# Fitting a helical minibinder to a DUF3052 family protein

The site on this bacterial DUF3052 family protein mixes nonpolar and charged chemistry. Its strands expose valine and isoleucine side chains among lysines, arginines and a few acidic residues, so a binder has to cover a greasy surface while accommodating the charges around it.

Target sequence: MPDNPDHPAGNAAPAPVPSAGYSDVPLAQKLGLRAGQTVRLGNQPANWTQLVGLDMEDLNLVADAPYAFGHWFVRWQADLADGAPDWAGNLVPSGMLWVSWPKKAAKVPGDMSEDAVRSAFLPLGLVDIKVCAIDATWSGLKLVRRKGGRVP

Starting minibinder, 94 residues: MSVEELLRALIEELREYRRRADQEYADHLDRLIARLEELLARREAGEGVEEELRARAIQVWDFMEFLEDEDEDGIRYIRRRIFELTEEIIRELQ

All structures here are models, and every binding outcome is computed from them rather than measured. At the start, binder helices 2 and 3 lie against the target strand from V127 to V131, while helices 3 and 4 meet the target loop from R146 to P152. Each design modifies the incumbent, the best sequence so far. Residues belong to the binder unless identified as the target's.

## Design 1

I58→V + W61→V leaves predicted binding about the same, and the starting sequence remains the incumbent. In helix 3, W61 lies against target R150, V151 and P152, while I58 grazes target L122. Neither valine keeps a steady contact, and I90 also leaves target P152. The contacts do not explain why losing this packing costs so little.

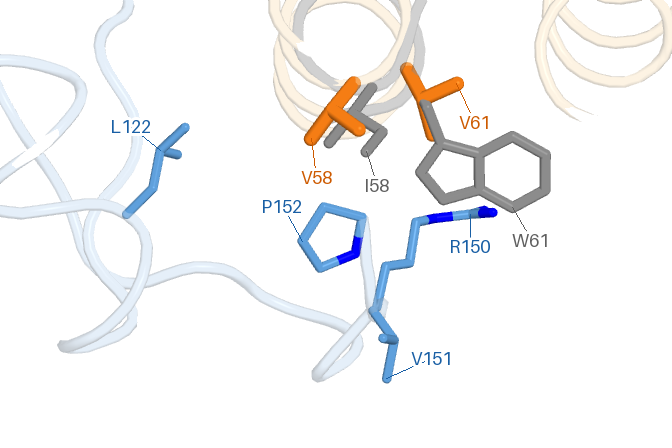
I58→V + W61→V near target L122, R150, V151 and P152, with old side chains gray, new ones orange and target residues blue. Dashes in these pictures mark polar contacts in a single prediction; a bond that most other predictions lack is treated as absent in the text.

## Design 2

Y25→W + Q59→D gives a poorer predicted binder and is dropped. In the incumbent, Y25 on helix 2 brushes target I129, and Q59 on helix 3 rests against target R118 and hydrogen-bonds to target D128. Aspartate could replace that bond with repulsion between acids, but the variant has no reliable modeled placement to confirm this.

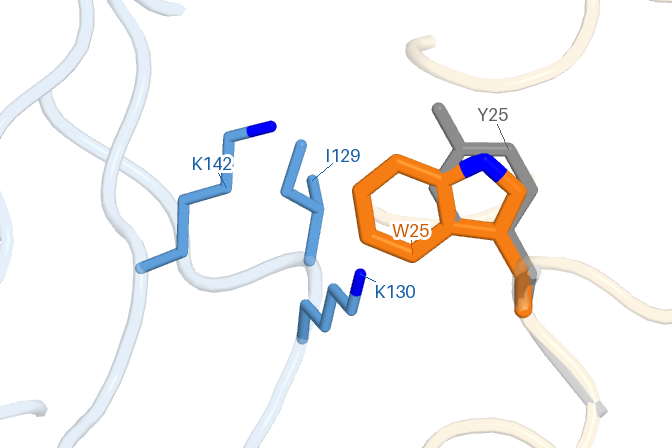
Y25→W overlaid on the incumbent's pose, near target I129, K130 and K142.

## Design 3

With H28→V + I58→V, predicted binding is far weaker, so the incumbent stays. H28 on helix 2 lies along target D128, I129 and K130 and hydrogen-bonds to the aspartate. Valine is shorter and has no polar side-chain group, which may matter more than altering the marginal contact at I58. The variant cannot be placed with confidence.

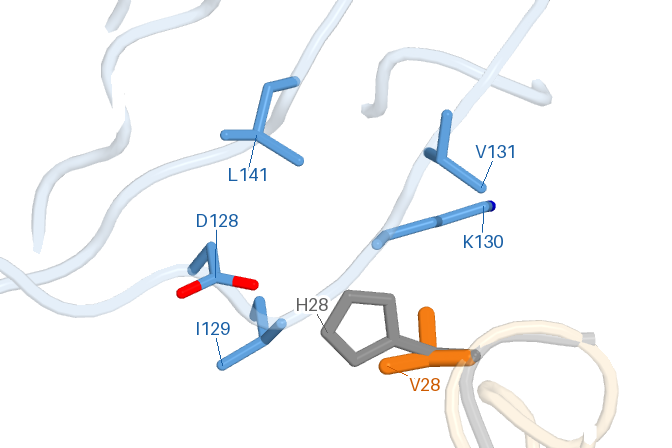
H28→V overlaid on the incumbent's pose, beside target D128 to V131.

## Design 4

E24→I + Y25→F + R31→E + F83→R has a large negative predicted effect and is discarded. The incumbent pairs E24 with target K130 and R31 with target E114, while F83 on helix 4 leans on target R150. The substitutions remove the charge at 24 and could bring like charges together at 31 and 83. With the new pose uncertain, no single cause can be assigned.

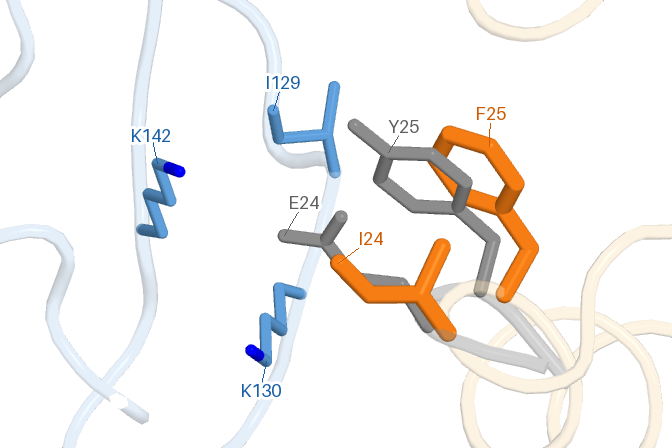
E24→I + Y25→F overlaid on the incumbent's pose, near target I129, K130 and K142.

## Design 5

Y25→W + H28→I makes a much poorer predicted binder and is not kept. No dependable pose emerges. Isoleucine offers nonpolar surface but cannot reproduce histidine's hydrogen bond to target D128, and tryptophan adds bulk near target I129. Either could disturb how helix 2 meets the strand.

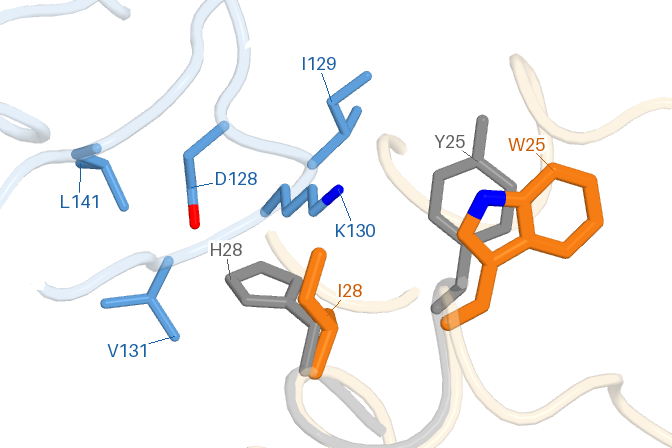
Y25→W + H28→I overlaid on the incumbent's pose, along target D128 to V131.

## Design 6

D62→N + F66→Y gives a better predicted binder, which becomes the incumbent. On helix 3, N62 still covers target V127, but it hydrogen-bonds to target R146 where aspartate forms a salt bridge. E65 picks up a salt bridge to that arginine.

Y66 keeps phenylalanine's packing against target I129 and V144 and the backbone hydrogen bond to target K147, and now also rests against that lysine. The gain may come from the wider packing, the rearranged charge pairing or both.

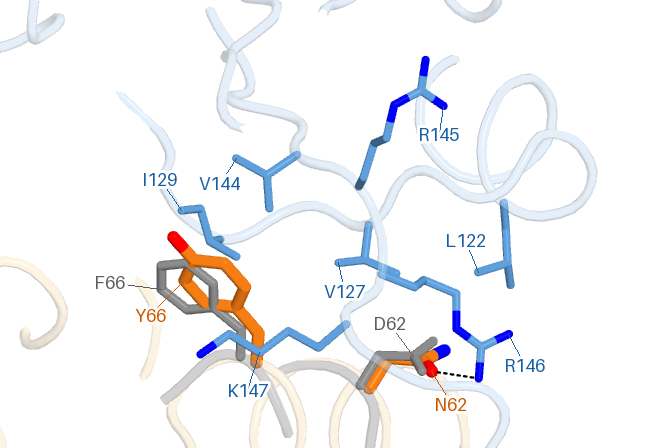
D62→N + F66→Y among target V127, I129, V144, R146 and K147.

## Design 7

After Y25→F + R35→L, predicted binding is weaker, and the incumbent holds. Y25 sits against target I129 in the incumbent, whereas F25 only skims it. Farther along helix 2, leucine loses the faint contact of R35 with target D115. The hydrogen bonds from H28 to target D128 and from N62 to target R146 also vanish, suggesting a shift that spreads beyond the substituted positions.

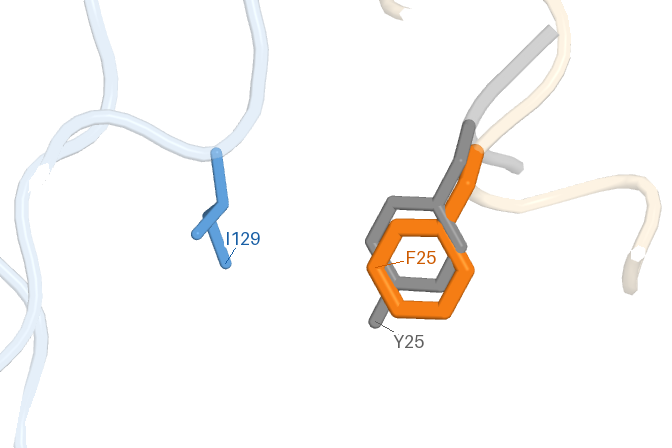
Y25→F beside target I129.

## Design 8

For E24→Y + F63→W + E65→S + F83→A, the predicted effect is strongly negative, and none is carried forward. In the incumbent, E65 forms salt bridges with target R146 and R150, F63 covers target I129, and E24 and F83 make only glancing contacts. Losing the acid at 65 or crowding the strand with tryptophan could be costly, but the modeled complex is too uncertain to tell.

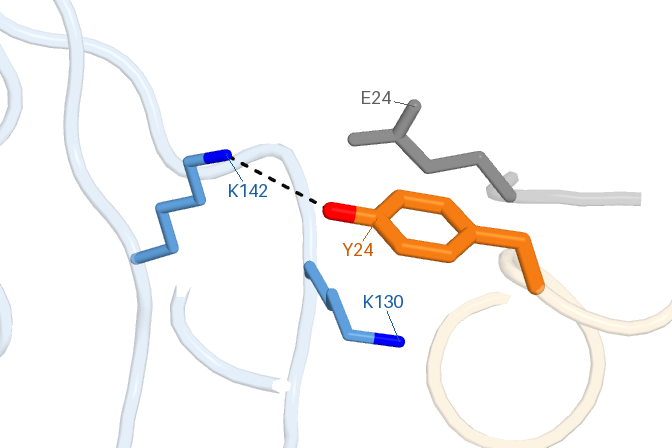
E24→Y near target K130 and K142.

## Design 9

H28→N + F83→Y yields far weaker predicted binding and is set aside. F83 only brushes target R150, whereas H28 lies directly on the target strand. Asparagine can hydrogen-bond but lacks histidine's ring, so polarity alone may be insufficient there. That inference is tentative, since the substitutions come together and the variant has no trustworthy pose.

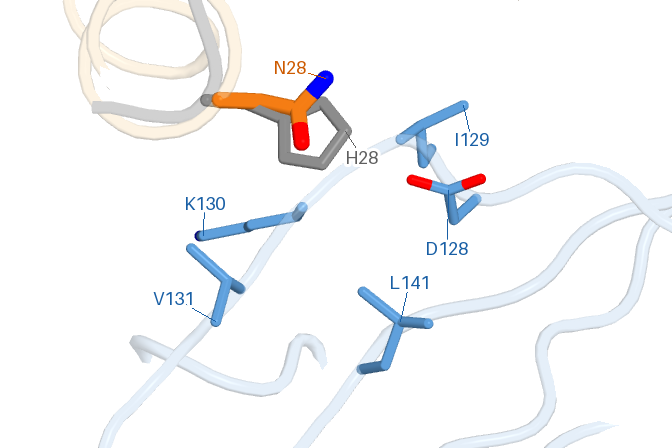
H28→N overlaid on the incumbent's pose, beside target D128 to V131.

## Design 10

Q59→I + F63→L + Y66→F + F83→L is a poorer predicted binder, leaving the incumbent in place. I59 still touches target R118 but loses glutamine's hydrogen bonds to target R118 and D128. L63 and F66 preserve their predecessors' contacts, L83 makes no steady contact, and E65 loses its salt bridge to target R146. Since most packing survives, the missing polar interactions are a plausible explanation.

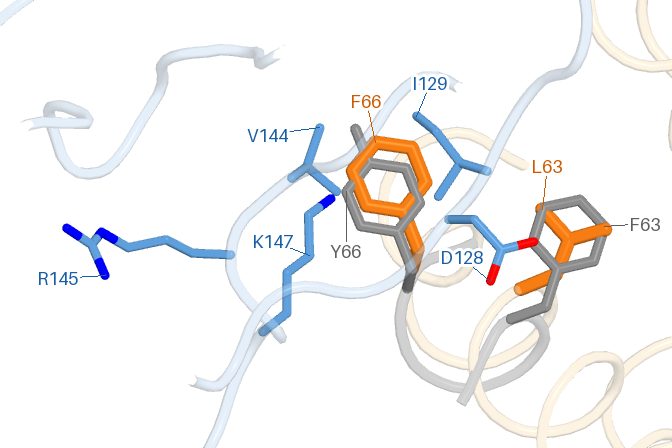
F63→L + Y66→F near target I129, V144 and K147.

## Design 11

With D22→E + F63→Y + E68→R + R80→E, predicted binding is stronger, and all four substitutions enter the incumbent. Y63 covers target I129 as phenylalanine does. Positions 22, in a loop, and 80, in helix 4, have no steady target contact before or after. R68 exchanges a light touch on target K147 for a position near the like-charged target R150, and E65 loses its salt bridge to target R146. These contacts do not account for the improvement.

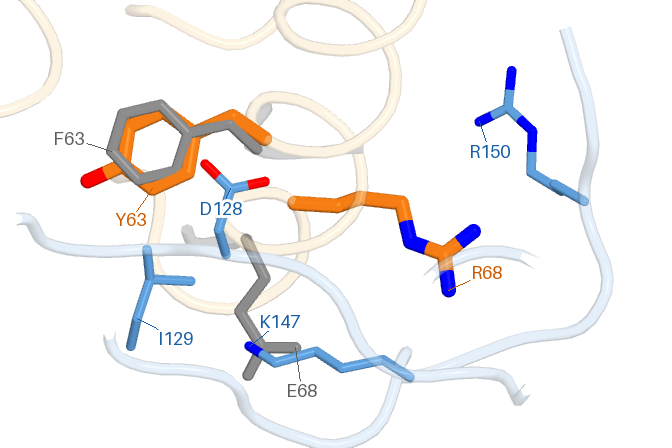
F63→Y + E68→R near target D128, I129, K147 and R150.

## Design 12

H28→Q + R56→Y has a negative predicted effect and is dropped. Q28 stays against target I129 but gives up histidine's hydrogen bond to target D128 and its packing with target K130. On helix 3, tyrosine removes the proximity of R56 to the like-charged target R118, but also its salt bridge to target D115. New contacts, including a hydrogen bond from Q59 to the backbone of target D128, apparently do not compensate.

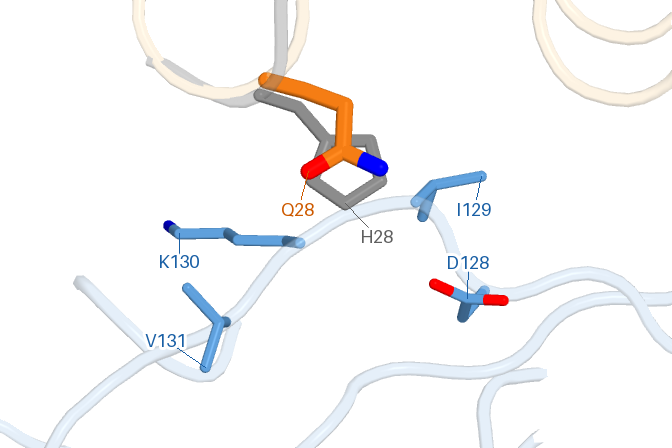
H28→Q beside target D128, I129, K130 and V131.

## Design 13

E65→L + R68→V makes predicted binding much weaker, so the incumbent is retained. L65 still lies against target R150 but cannot form glutamate's salt bridge. V68 removes a like charge near that arginine, and E80 now pairs with it. However, Y66 loses its backbone hydrogen bond to target K147, and E87 and I90 both leave target P152. The pair of substitutions seems to unsettle the fit along the target loop.

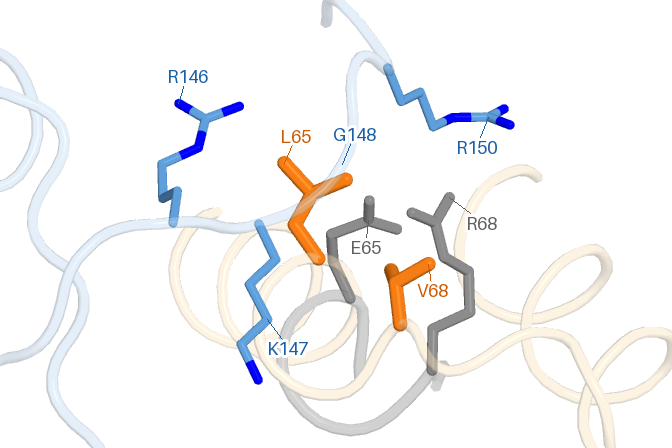
E65→L + R68→V near target R146, K147 and R150.

## Design 14

The predicted effect of R31→Y + E44→R is positive, and this design takes over as the incumbent. On helix 2, Y31 keeps the packing against target V131 and replaces arginine's salt bridge to target E114 with a hydrogen bond. R35 now forms a salt bridge to that glutamate, although it also approaches target R118.

The gain comes despite H28 losing its hydrogen bond to target D128, F83 leaving target R150 and E87 leaving target P152. A ring with a hydroxyl plausibly suits this half-polar patch, but a contribution from R44, which has no steady target contact, cannot be excluded.

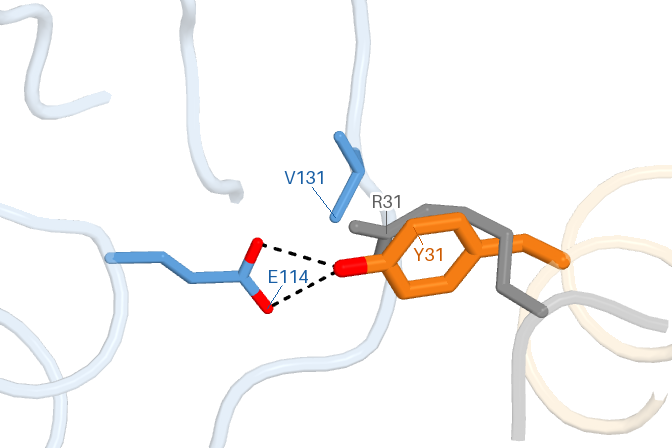
R31→Y beside target E114 and V131.

## Design 15

Y66→L + I90→A produces a poorer predicted binder and is not adopted. L66 touches target V127 and V144 but loses tyrosine's contacts with target I129 and K147, including the backbone hydrogen bond. On helix 4, A90 no longer reaches target P152. H28 regains its bond to target D128, while E65 loses its salt bridge to target R150. The smaller side chains probably cover the site less completely.

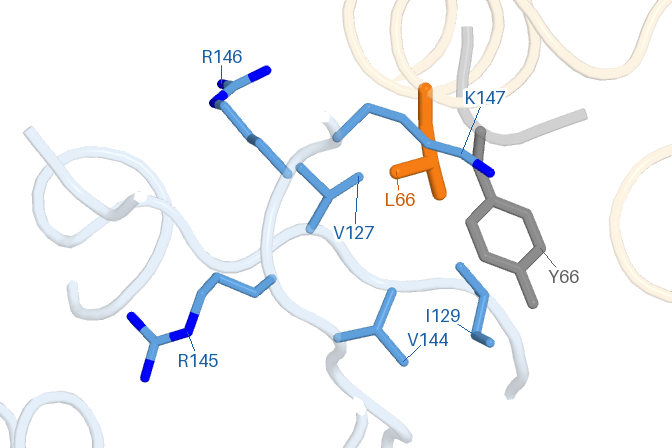
Y66→L among target V127, I129, V144 and K147.

## Design 16

Under I58→E + V60→A, predicted binding is weaker, and the incumbent stands. I58 only grazes target P152, and V60, E58 and A60 have no steady target contact. Even so, E65 loses its salt bridge to target R150 and Y66 its backbone hydrogen bond to target K147, although H28 again bonds to target D128. The effect may be indirect, through the way helix 3 sits in the binder.

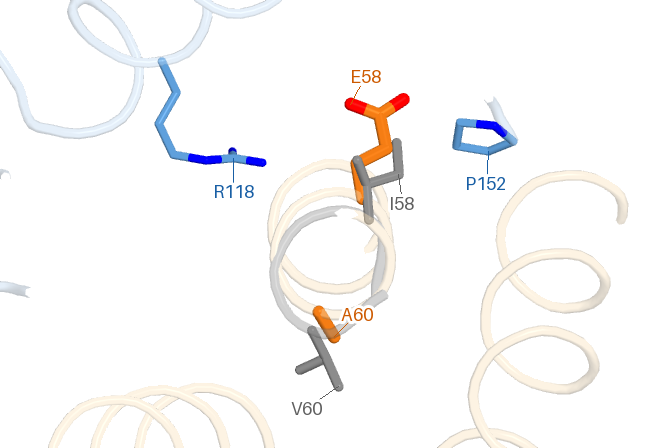
I58→E + V60→A with target R118 and P152.

## The resulting binder

Design 14 is the best overall, a far better predicted binder than the start, with a confidently modeled interface. It carries D22→E + R31→Y + E44→R + D62→N + F63→Y + F66→Y + E68→R + R80→E.

Final sequence: MSVEELLRALIEELREYRRRAEQEYADHLDYLIARLEELLARRRAGEGVEEELRARAIQVWNYMEYLRDEDEDGIRYIRERIFELTEEIIRELQ

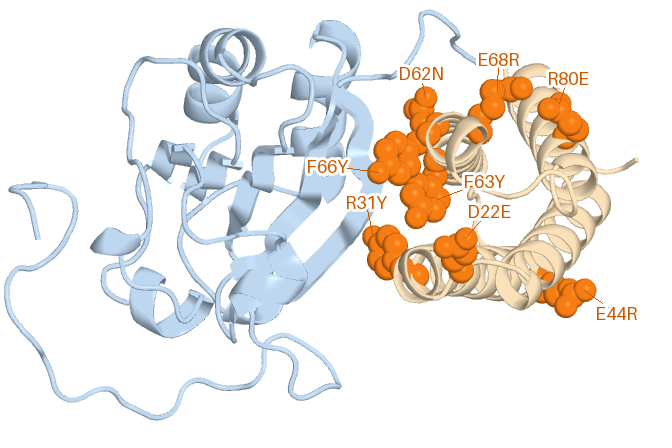
The whole final complex, with the target pale blue, the binder pale orange and side chains that differ from the start as orange spheres.

## What this target wants

Every design changes several residues, so preferences at single positions are inferences. Over the target's strands, the predictions favor rings with polar groups: H28 against target I129 and K130, Y31 at target V131 and E114, Y63 on target I129, and Y66 across target I129, V144 and K147. Every design replacing H28 is a poorer predicted binder, yet the best lacks its hydrogen bond to target D128, so its shape may matter more than that bond.

Around these rings, the predictions favor polar partners for the target's charges: Q59 for target D128, N62 for target R146, E65 for target R150, and R35 and R56 for target E114 and D115, respectively. W61 and I90 cover target P152, although a design losing that packing fares about the same in the starting background.

The predictions disfavor combinations that put aliphatic side chains at 28, 59 or 65, place an acid at 59, or remove the ring at 66.